Designing a nanobody against a Mailhella type III secretion system chaperone

This site on a type III secretion system chaperone from Mailhella poses a mixed chemical problem. Its strands and loops place nonpolar side chains beside amides, charged groups and exposed backbone, and a binder must cover the oily parts without leaving buried polar groups unpaired.

Target sequence, possibly one domain of the protein: MSQYVPYLEALNRETGLDIQLSASGGAQLMLEGRGMLLQWLEAQAMFIVYIELGTLSGWRDEEVLRQLLSANFLLLQTEGGALSYHPAANMVGMNYAISVYGLTAEDFVRRLDAVILLAEQWQERLRRMEAEQEKLAVRAVEGGEETPSDADPYVSMQMLRI

Starting nanobody: QVQLQESGGGLVQAGGSLRLSCTTSGFDLDDMIFSWFRQAPGEEREFVGRILWDGDNTRYADSVKGRFTISRDNAKNTFYLQMNSLKTEDTAVYYCAAFHFFDPDDYWGQGTQVTVSS

The predicted pose of the binder on its target:
């Protein structure tokens, strides 16, 4: 019996879903309009959990990315997760690694619940970051008070090309 | 191995419509994210939109929202970009891209030219 089975069974029981791992160990969900991905790593006996937070709007993206990276410092503001950006999907998200070693199936579900709540807070924070950068970009175009150095196109281009 | 091929590009008048196709082979569509990008001459490649594997989670760049729609037909291994109310600034080479969520590699098509004349 694969080590992940009790954890998926508990998750299916709590959510009413029928989550099945693909041959590669992945599963994807849509919960309340949010993308969530589970990936089982057999060798490590752990799940990688990804929760979508949103996208980059195109307004001063390098500053948003800088703020996200700054918030990752020591993983304290993410409570052990990592903020991430997938440029080919324009997807901002949070990644968590959850070892099943020493973890009950019930505690796994509780941890996912906690991660979802934190992701809701980060979705709102990302929305606020995007709104602020749009405001600053619009003021700069109108001959506003911002200097061009804060929106250096070359730096932004390099960060988005990765 | 994964292969992507765009088609459906061409010349269209402003206000017109065009549908691009991206035909895929060599992977399991259930775990893939698909995106459209475009690149105008002398400009950086720009995100246009994406669709997740379930077909319901879509996102679009503000510049195309309400005019462009991404869809998928898994039975045909094909993804579409429906472009309506086209503007001259939509002129670009359009690329489809595909990514498995936990695979560090990304896959890109060769591109198809869309030219919008006034």
């Amino acid at each position: 019996m694969s080590q992940y089975v009790p954890y998926l069974e508990a998750l299916n029981r709590e959510t009413g879903l029928d989550i099945q791992l693909s041959a590669s160990g992945g599963a994807q969900l849509m919960l309340e309009g949010r993308g969530m991905l589970l990936q089982w790593l057999e060798a490590q006996a752990m799940f990688i959990v990804y929760i979508e937070l949103g996208t980059l709007s195109g307004w001063r993206d390098e500053e948003v990315l800088r703020q996200l990276l700054s918030a990752n410092f020591l993983l304290l503001q993410t409570e052990g997760g990592a903020l991430s950006y997938h440029p080919a999907a324009n997807m901002v998200g949070m990644n968590y690694a959850i070892s099943v070693y020493g973890l009950t199936a019930e505690d796994f579900v509780r941890r996912l619940d906690a991660v979802i709540l934190l992701a809701e807070q980060w979705q709102e924070r990302l929305r606020r970051m995007e709104a602020e950068q749009e405001k600053l970009a619009v003021r700069a175009v109108e001959g506003g008070e911002e200097t061009p150095s804060d929106a250096d196109p070359y730096v932004s281009m390099q960060m988005l090309r990765i | 191995q994964v292969q992507l091929q765009e088609s459906g590009g061409g010349l269209v008048q402003a206000g017109g419509s065009l549908r691009l196709s991206c035909t895929t082979s060599g992977f399991d569509l259930d775990d893939m994210i698909f995106s459209w990008f475009r690149q105008a001459p002398g400009e950086e490649r720009e995100f246009v939109g994406r669709i997740l594997w379930d077909g319901d989670n879509t996102r679009y760049a503000d510049s195309v929202k309400g005019r462009f729609t991404i869809s998928r037909d898994n039975a045909k291994n094909t993804f579409y970009l429906q472009m309506n109310s086209l503007k001259t600034e939509d002129t670009a080479v359009y690329y489809c891209a595909a990514f498995h969520f936990f695979d560090p590699d990304d896959y890109w098509g060769q591109g198809t030219q869309v030219t919008v004349s006034s």

All structures here are computed, and each outcome is a prediction drawn from a modelled interface, not a measurement. Residues are numbered sequentially along each chain, not by an antibody scheme. Each round tests a mutation against the baseline, the best design so far.

1. Q: Binder Leu52, in CDR2, only grazes target Glu52 and Met91. What does L52W do? A: It ranks better and becomes the baseline. The tryptophan lies against target Gln28, Gly35, Met36, Tyr50 and Met91, while the pose shifts and binder Arg59 leaves target Thr55. The broad ring probably covers strand surface that leucine cannot reach.

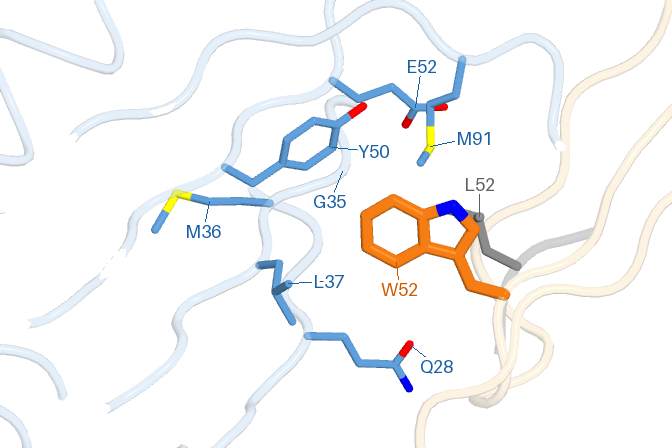
L52W is shown with the old side chain gray, the new one orange, and target residues including Gln28, Tyr50 and Met91 blue. Here and below, any dashes link polar atoms that lie close in one sampled model; the text follows the consensus of the predictions, so the two can differ.

2. Q: Binder Phe101, in CDR3, rests on target Leu37, Tyr50 and Met91. How does F101L fare? A: Predicted binding is weaker, so the baseline stands. Leucine keeps the first two contacts but misses Met91, suggesting it is too small for this patch. Binder Arg59 also loses a hydrogen bond to the backbone of target Gly33.

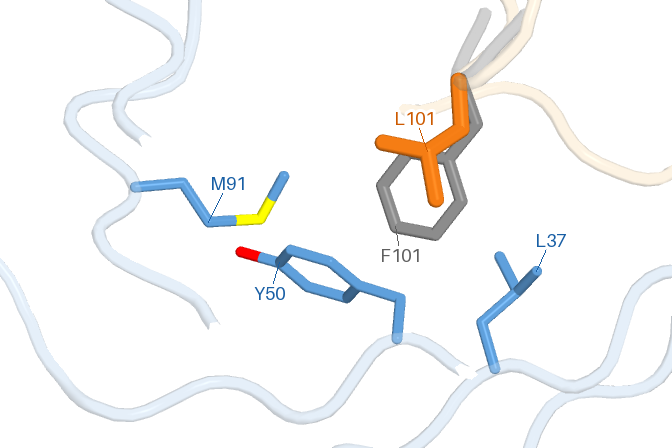
F101L is shown with target Leu37, Tyr50 and Met91.

3. Q: Binder Arg50, in CDR2, forms a salt bridge with target Glu52 and touches Ala89. What follows from R50Y? A: It is a predicted gain and is carried forward. Tyrosine hydrogen-bonds to target Glu52 and packs against it, Thr55, Ala89 and Met91. Binder Phe37, Phe47 and Trp52 gain contacts too. Wider packing seems to outweigh the lost charge pair.

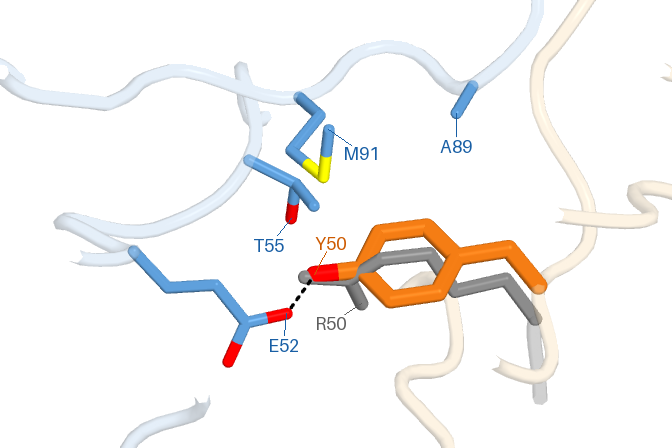
R50Y is shown with target Glu52, Thr55, Ala89 and Met91.

4. Q: In this baseline, binder Phe101 still touches target Leu37, Tyr50 and Met91. What does F101L do now? A: It again ranks worse and is dropped. Leucine once more misses target Met91, this time with no changes elsewhere, which supports the idea that the ring's reach matters.

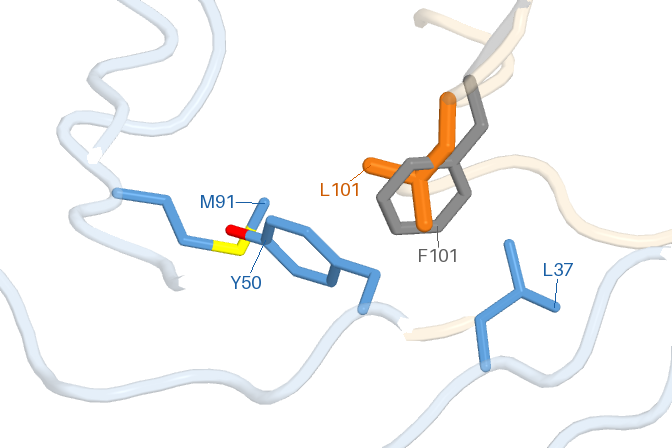
F101L appears beside target Leu37, Tyr50 and Met91.

5. Q: Binder Asp54, in CDR2, touches target Gln28 and hydrogen-bonds to it. How does D54I compare? A: It ranks about the same, and aspartate stays. Isoleucine still touches Gln28 and bonds to it through the binder's backbone, so the carboxylate appears dispensable.

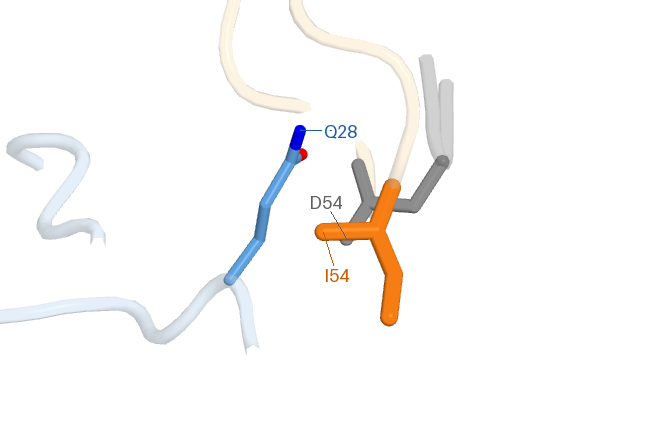
D54I is shown with target Gln28.

6. Q: Binder Tyr50 hydrogen-bonds to target Glu52 and lies against it, Thr55, Ala89 and Met91. What about Y50K? A: The variant is predicted to bind far more weakly and is discarded. Lysine makes a salt bridge with target Glu52 and bonds to the Ala89 backbone, but packs only against Ala89. Binder Phe37 and Asp54 also lose contacts. Charge pairing apparently cannot replace the ring.

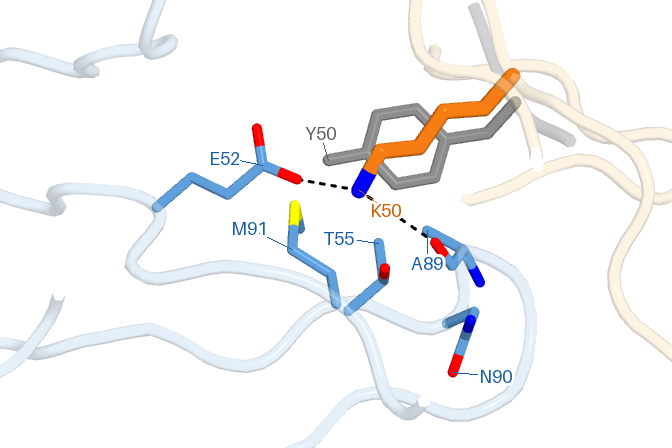
Y50K is shown with target Glu52, Thr55, Ala89 and Met91.

7. Q: Binder Phe101 sits on target Leu37, Tyr50 and Met91. What happens when F101Y adds a hydroxyl? A: The mutation is predicted to be harmful, so phenylalanine stays. Tyrosine keeps target Leu37 and gains packing and a hydrogen bond with Gln39, but leaves target Tyr50 and Met91. Satisfying the hydroxyl may draw the ring off its nonpolar patch.

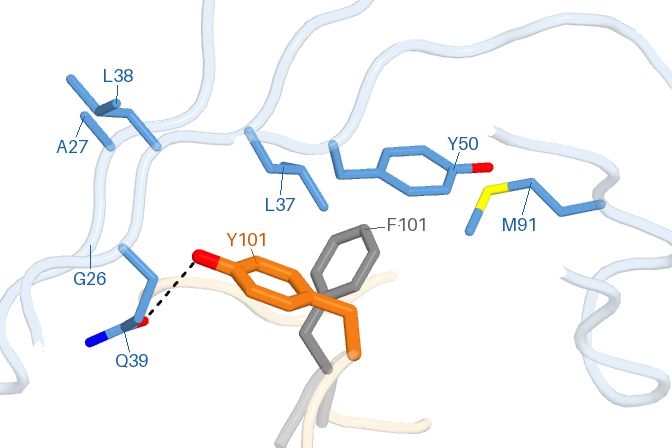
F101Y is shown with target Leu37, Gln39, Tyr50 and Met91.

8. Q: Binder Phe99, in CDR3, covers target His86, Ala88, Ala89 and Met91. How does F99N fare? A: It ranks far worse and is dropped. The variant cannot be placed reliably on the target, so its contacts are unknown. A small polar amide probably cannot replace so much nonpolar surface.

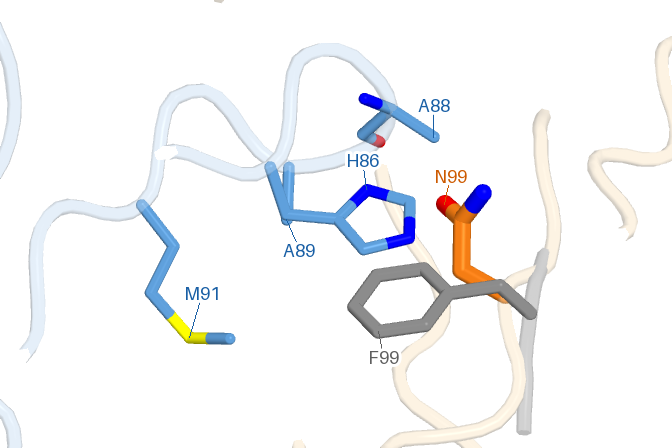
F99N is laid onto the baseline's pose beside target His86, Ala88, Ala89 and Met91.

9. Q: Binder Trp53, in CDR2, leans on target Gln28 and Leu37. What does W53V do? A: It is predicted to be harmless, though it is not adopted. Valine just brushes Gln28. Binder Asp54 loses its hydrogen bond to that residue, while binder Asp31 gains one to target Ser22. Either the ring contributes little or the new bond compensates.

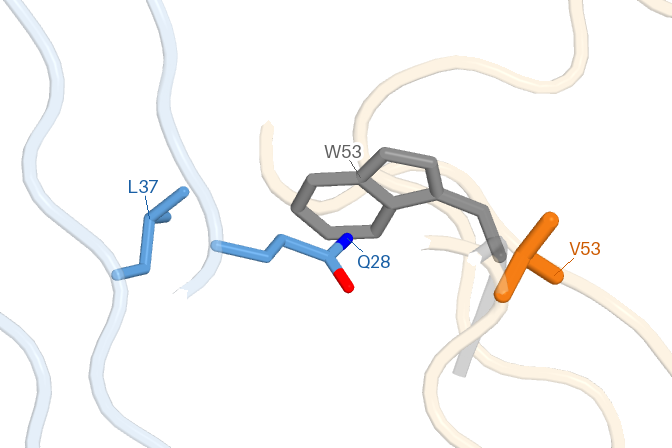
W53V is shown with target Gln28 and Leu37.

10. Q: Binder Arg59, in CDR2, makes a salt bridge with target Glu52 and a hydrogen bond to the Gly33 backbone. What follows from R59Y? A: A predicted loss leaves the baseline unchanged. Tyrosine gives up both interactions and rests on target Thr55. The cause could be the missing bonds or an awkward ring, and this round cannot separate them.

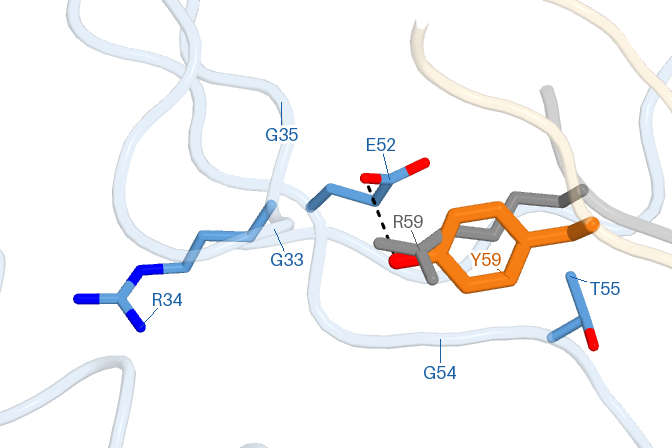
R59Y is shown with target Gly33, Glu52 and Thr55.

11. Q: Binder Asn57, in CDR2, touches target Met30 and hydrogen-bonds to Glu52. How does N57R compare? A: Predicted binding is much weaker, and asparagine stays. Arginine bonds to target Gln28 and the Leu29 backbone and touches Gln28, Met30 and Gly35, but the Glu52 bond is gone. Binder Trp52 loses target Met36, and binder Arg59 loses target Gly33, so the long side chain may unsettle its neighbours.

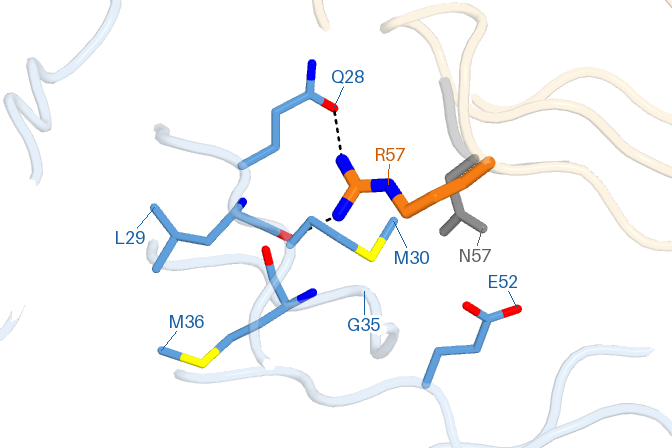
N57R is shown with target Gln28, Leu29, Met30 and Glu52.

12. Q: Binder Phe102, in CDR3, meets target Leu37, Gln39 and Ile48. What about F102M? A: The ranking is essentially unchanged, and the baseline stands. Methionine touches only Gln39, suggesting that the ring's other contacts add little.

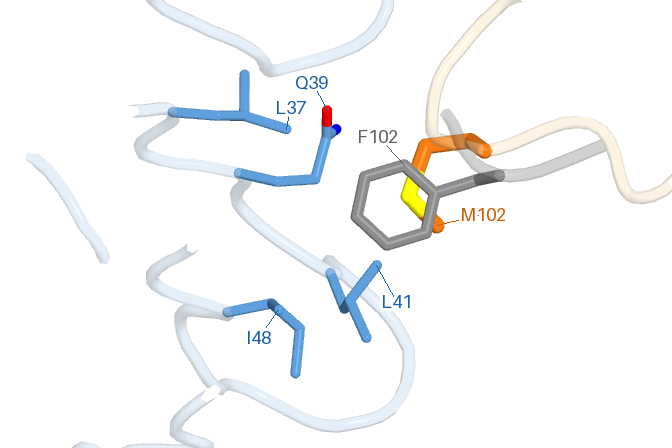
F102M is shown with target Leu37, Gln39 and Ile48.

13. Q: Binder Asp106, in CDR3, lies against target Ala88. What does D106W do? A: It brings a large predicted loss and is discarded. No trustworthy pose emerges, so contacts cannot explain the result. Tryptophan may be too bulky beside this target loop.

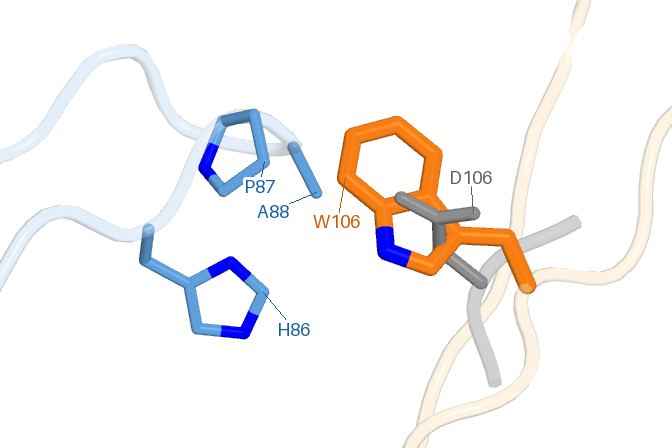
D106W is shown with target His86, Pro87 and Ala88.

14. Q: Binder Arg59 pairs with target Glu52 and the Gly33 backbone. How does R59M fare? A: It ranks level with the baseline, which keeps arginine. Methionine only skims target Arg34 and Thr55, and binder Trp52 loses target Met91. Arginine's polar bonds thus seem dispensable, and tyrosine's penalty more likely comes from its rigid bulk.

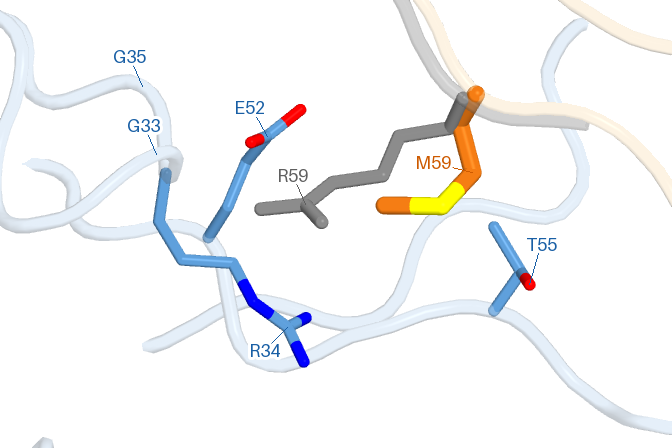
R59M is shown with target Gly33, Arg34, Glu52 and Thr55.

15. Q: Binder Trp52 spans target Gln28, Gly35, Met36, Tyr50, Glu52 and Met91, and hydrogen-bonds to Glu52. What follows from the reversal W52L? A: It ranks far worse, so tryptophan stays. There is no dependable pose to inspect, but the result agrees with round 1 and suggests that the large ring anchors CDR2.

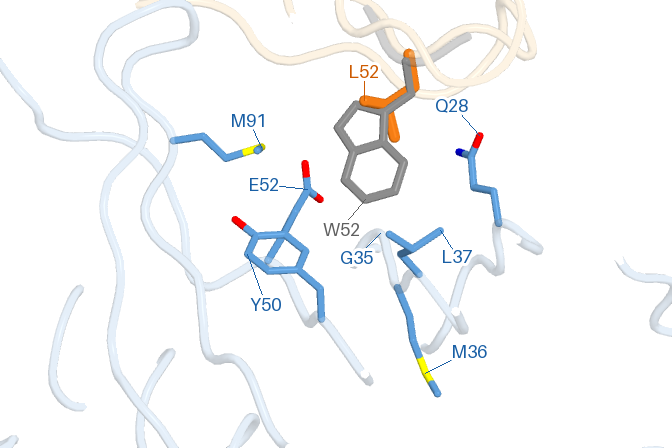
W52L is laid onto the baseline's pose beside target Gln28, Tyr50, Glu52 and Met91.

16. Q: Binder Trp53 contacts target Gln28 and Leu37. How does W53T compare? A: Predicted binding is about the same, and the baseline stands. Threonine bonds to Gln28 through its own backbone. As with valine, binder Asp31 gains a bond to target Ser22 and binder Asp54 loses one to target Gln28. A large ring seems optional here.

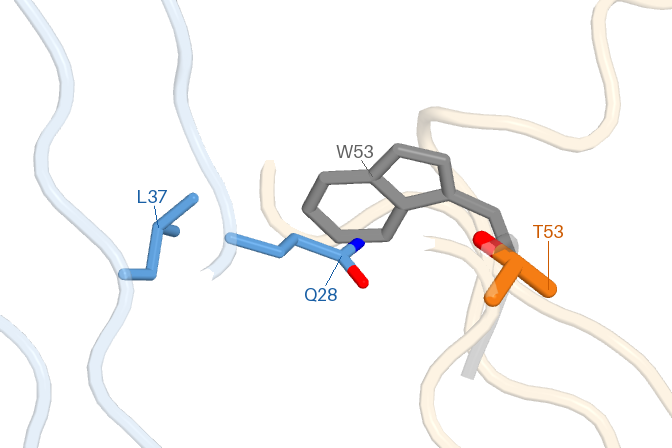
W53T is shown with target Gln28 and Leu37.

17. Q: Binder Ala97, in CDR3, scarcely reaches target Ala88. What does A97Y do? A: It is predicted to be very harmful and is dropped. Tyrosine presses against Ala88, but binder Asp106 and Trp108 lose their hold on it, and binder Trp52 loses its packing with target Glu52. The added bulk probably crowds out existing contacts.

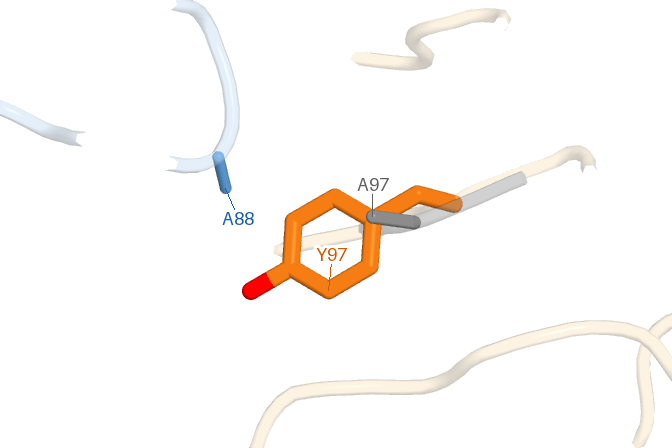
A97Y is shown with target Ala88.

18. Q: Binder Tyr50 covers target Glu52, Thr55, Ala89 and Met91, with a hydrogen bond to Glu52. What about Y50I? A: The variant is predicted to bind much more weakly, so tyrosine stays. Isoleucine reaches only Ala89, and binder Phe37, Trp52 and Asp54 lose contacts. Nonpolar character alone seems insufficient without tyrosine's reach and hydroxyl.

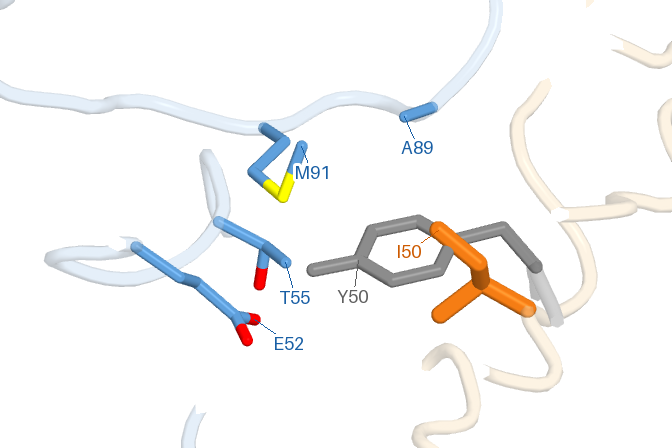
Y50I is shown with target Glu52, Thr55, Ala89 and Met91.

The best design carries L52W and R50Y. It ranks far better than the start, and its interface is modelled with confidence.

Final sequence: QVQLQESGGGLVQAGGSLRLSCTTSGFDLDDMIFSWFRQAPGEEREFVGYIWWDGDNTRYADSVKGRFTISRDNAKNTFYLQMNSLKTEDTAVYYCAAFHFFDPDDYWGQGTQVTVSS

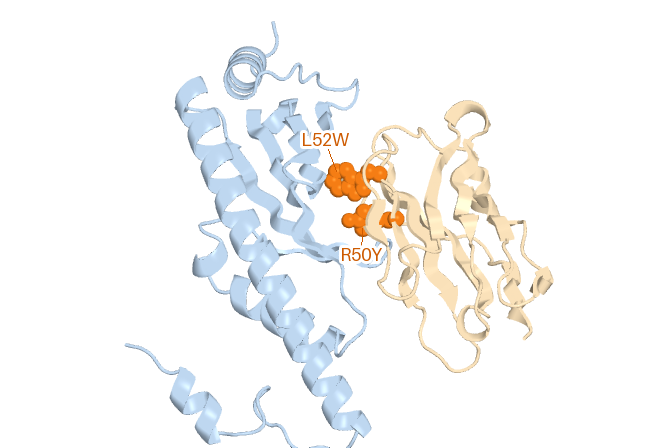
The final complex is shown with the target pale blue, the binder pale orange, and the side chains from R50Y and L52W as orange spheres.

The predictions favor an aromatic core gathered around target Met91. Binder position 52 does best with tryptophan across the strands, and position 50 with tyrosine, which combines packing with a hydrogen bond to target Glu52. Phenylalanine is favored at binder position 99, over target Ala88 and Ala89, and at 101, on target Leu37, Tyr50 and Met91. Beside this core, compact asparagine is preferred to arginine at binder position 57.

Binder positions 53, 54 and 102 tolerate the mutations tried, and 59 accepts flexible methionine but fares worse with tyrosine. The predictions argue against shrinking the core rings, trading the ring of binder Tyr50 for a salt bridge, adding a hydroxyl at binder position 101, or placing bulky aromatics at binder positions 97 and 106, next to target Ala88.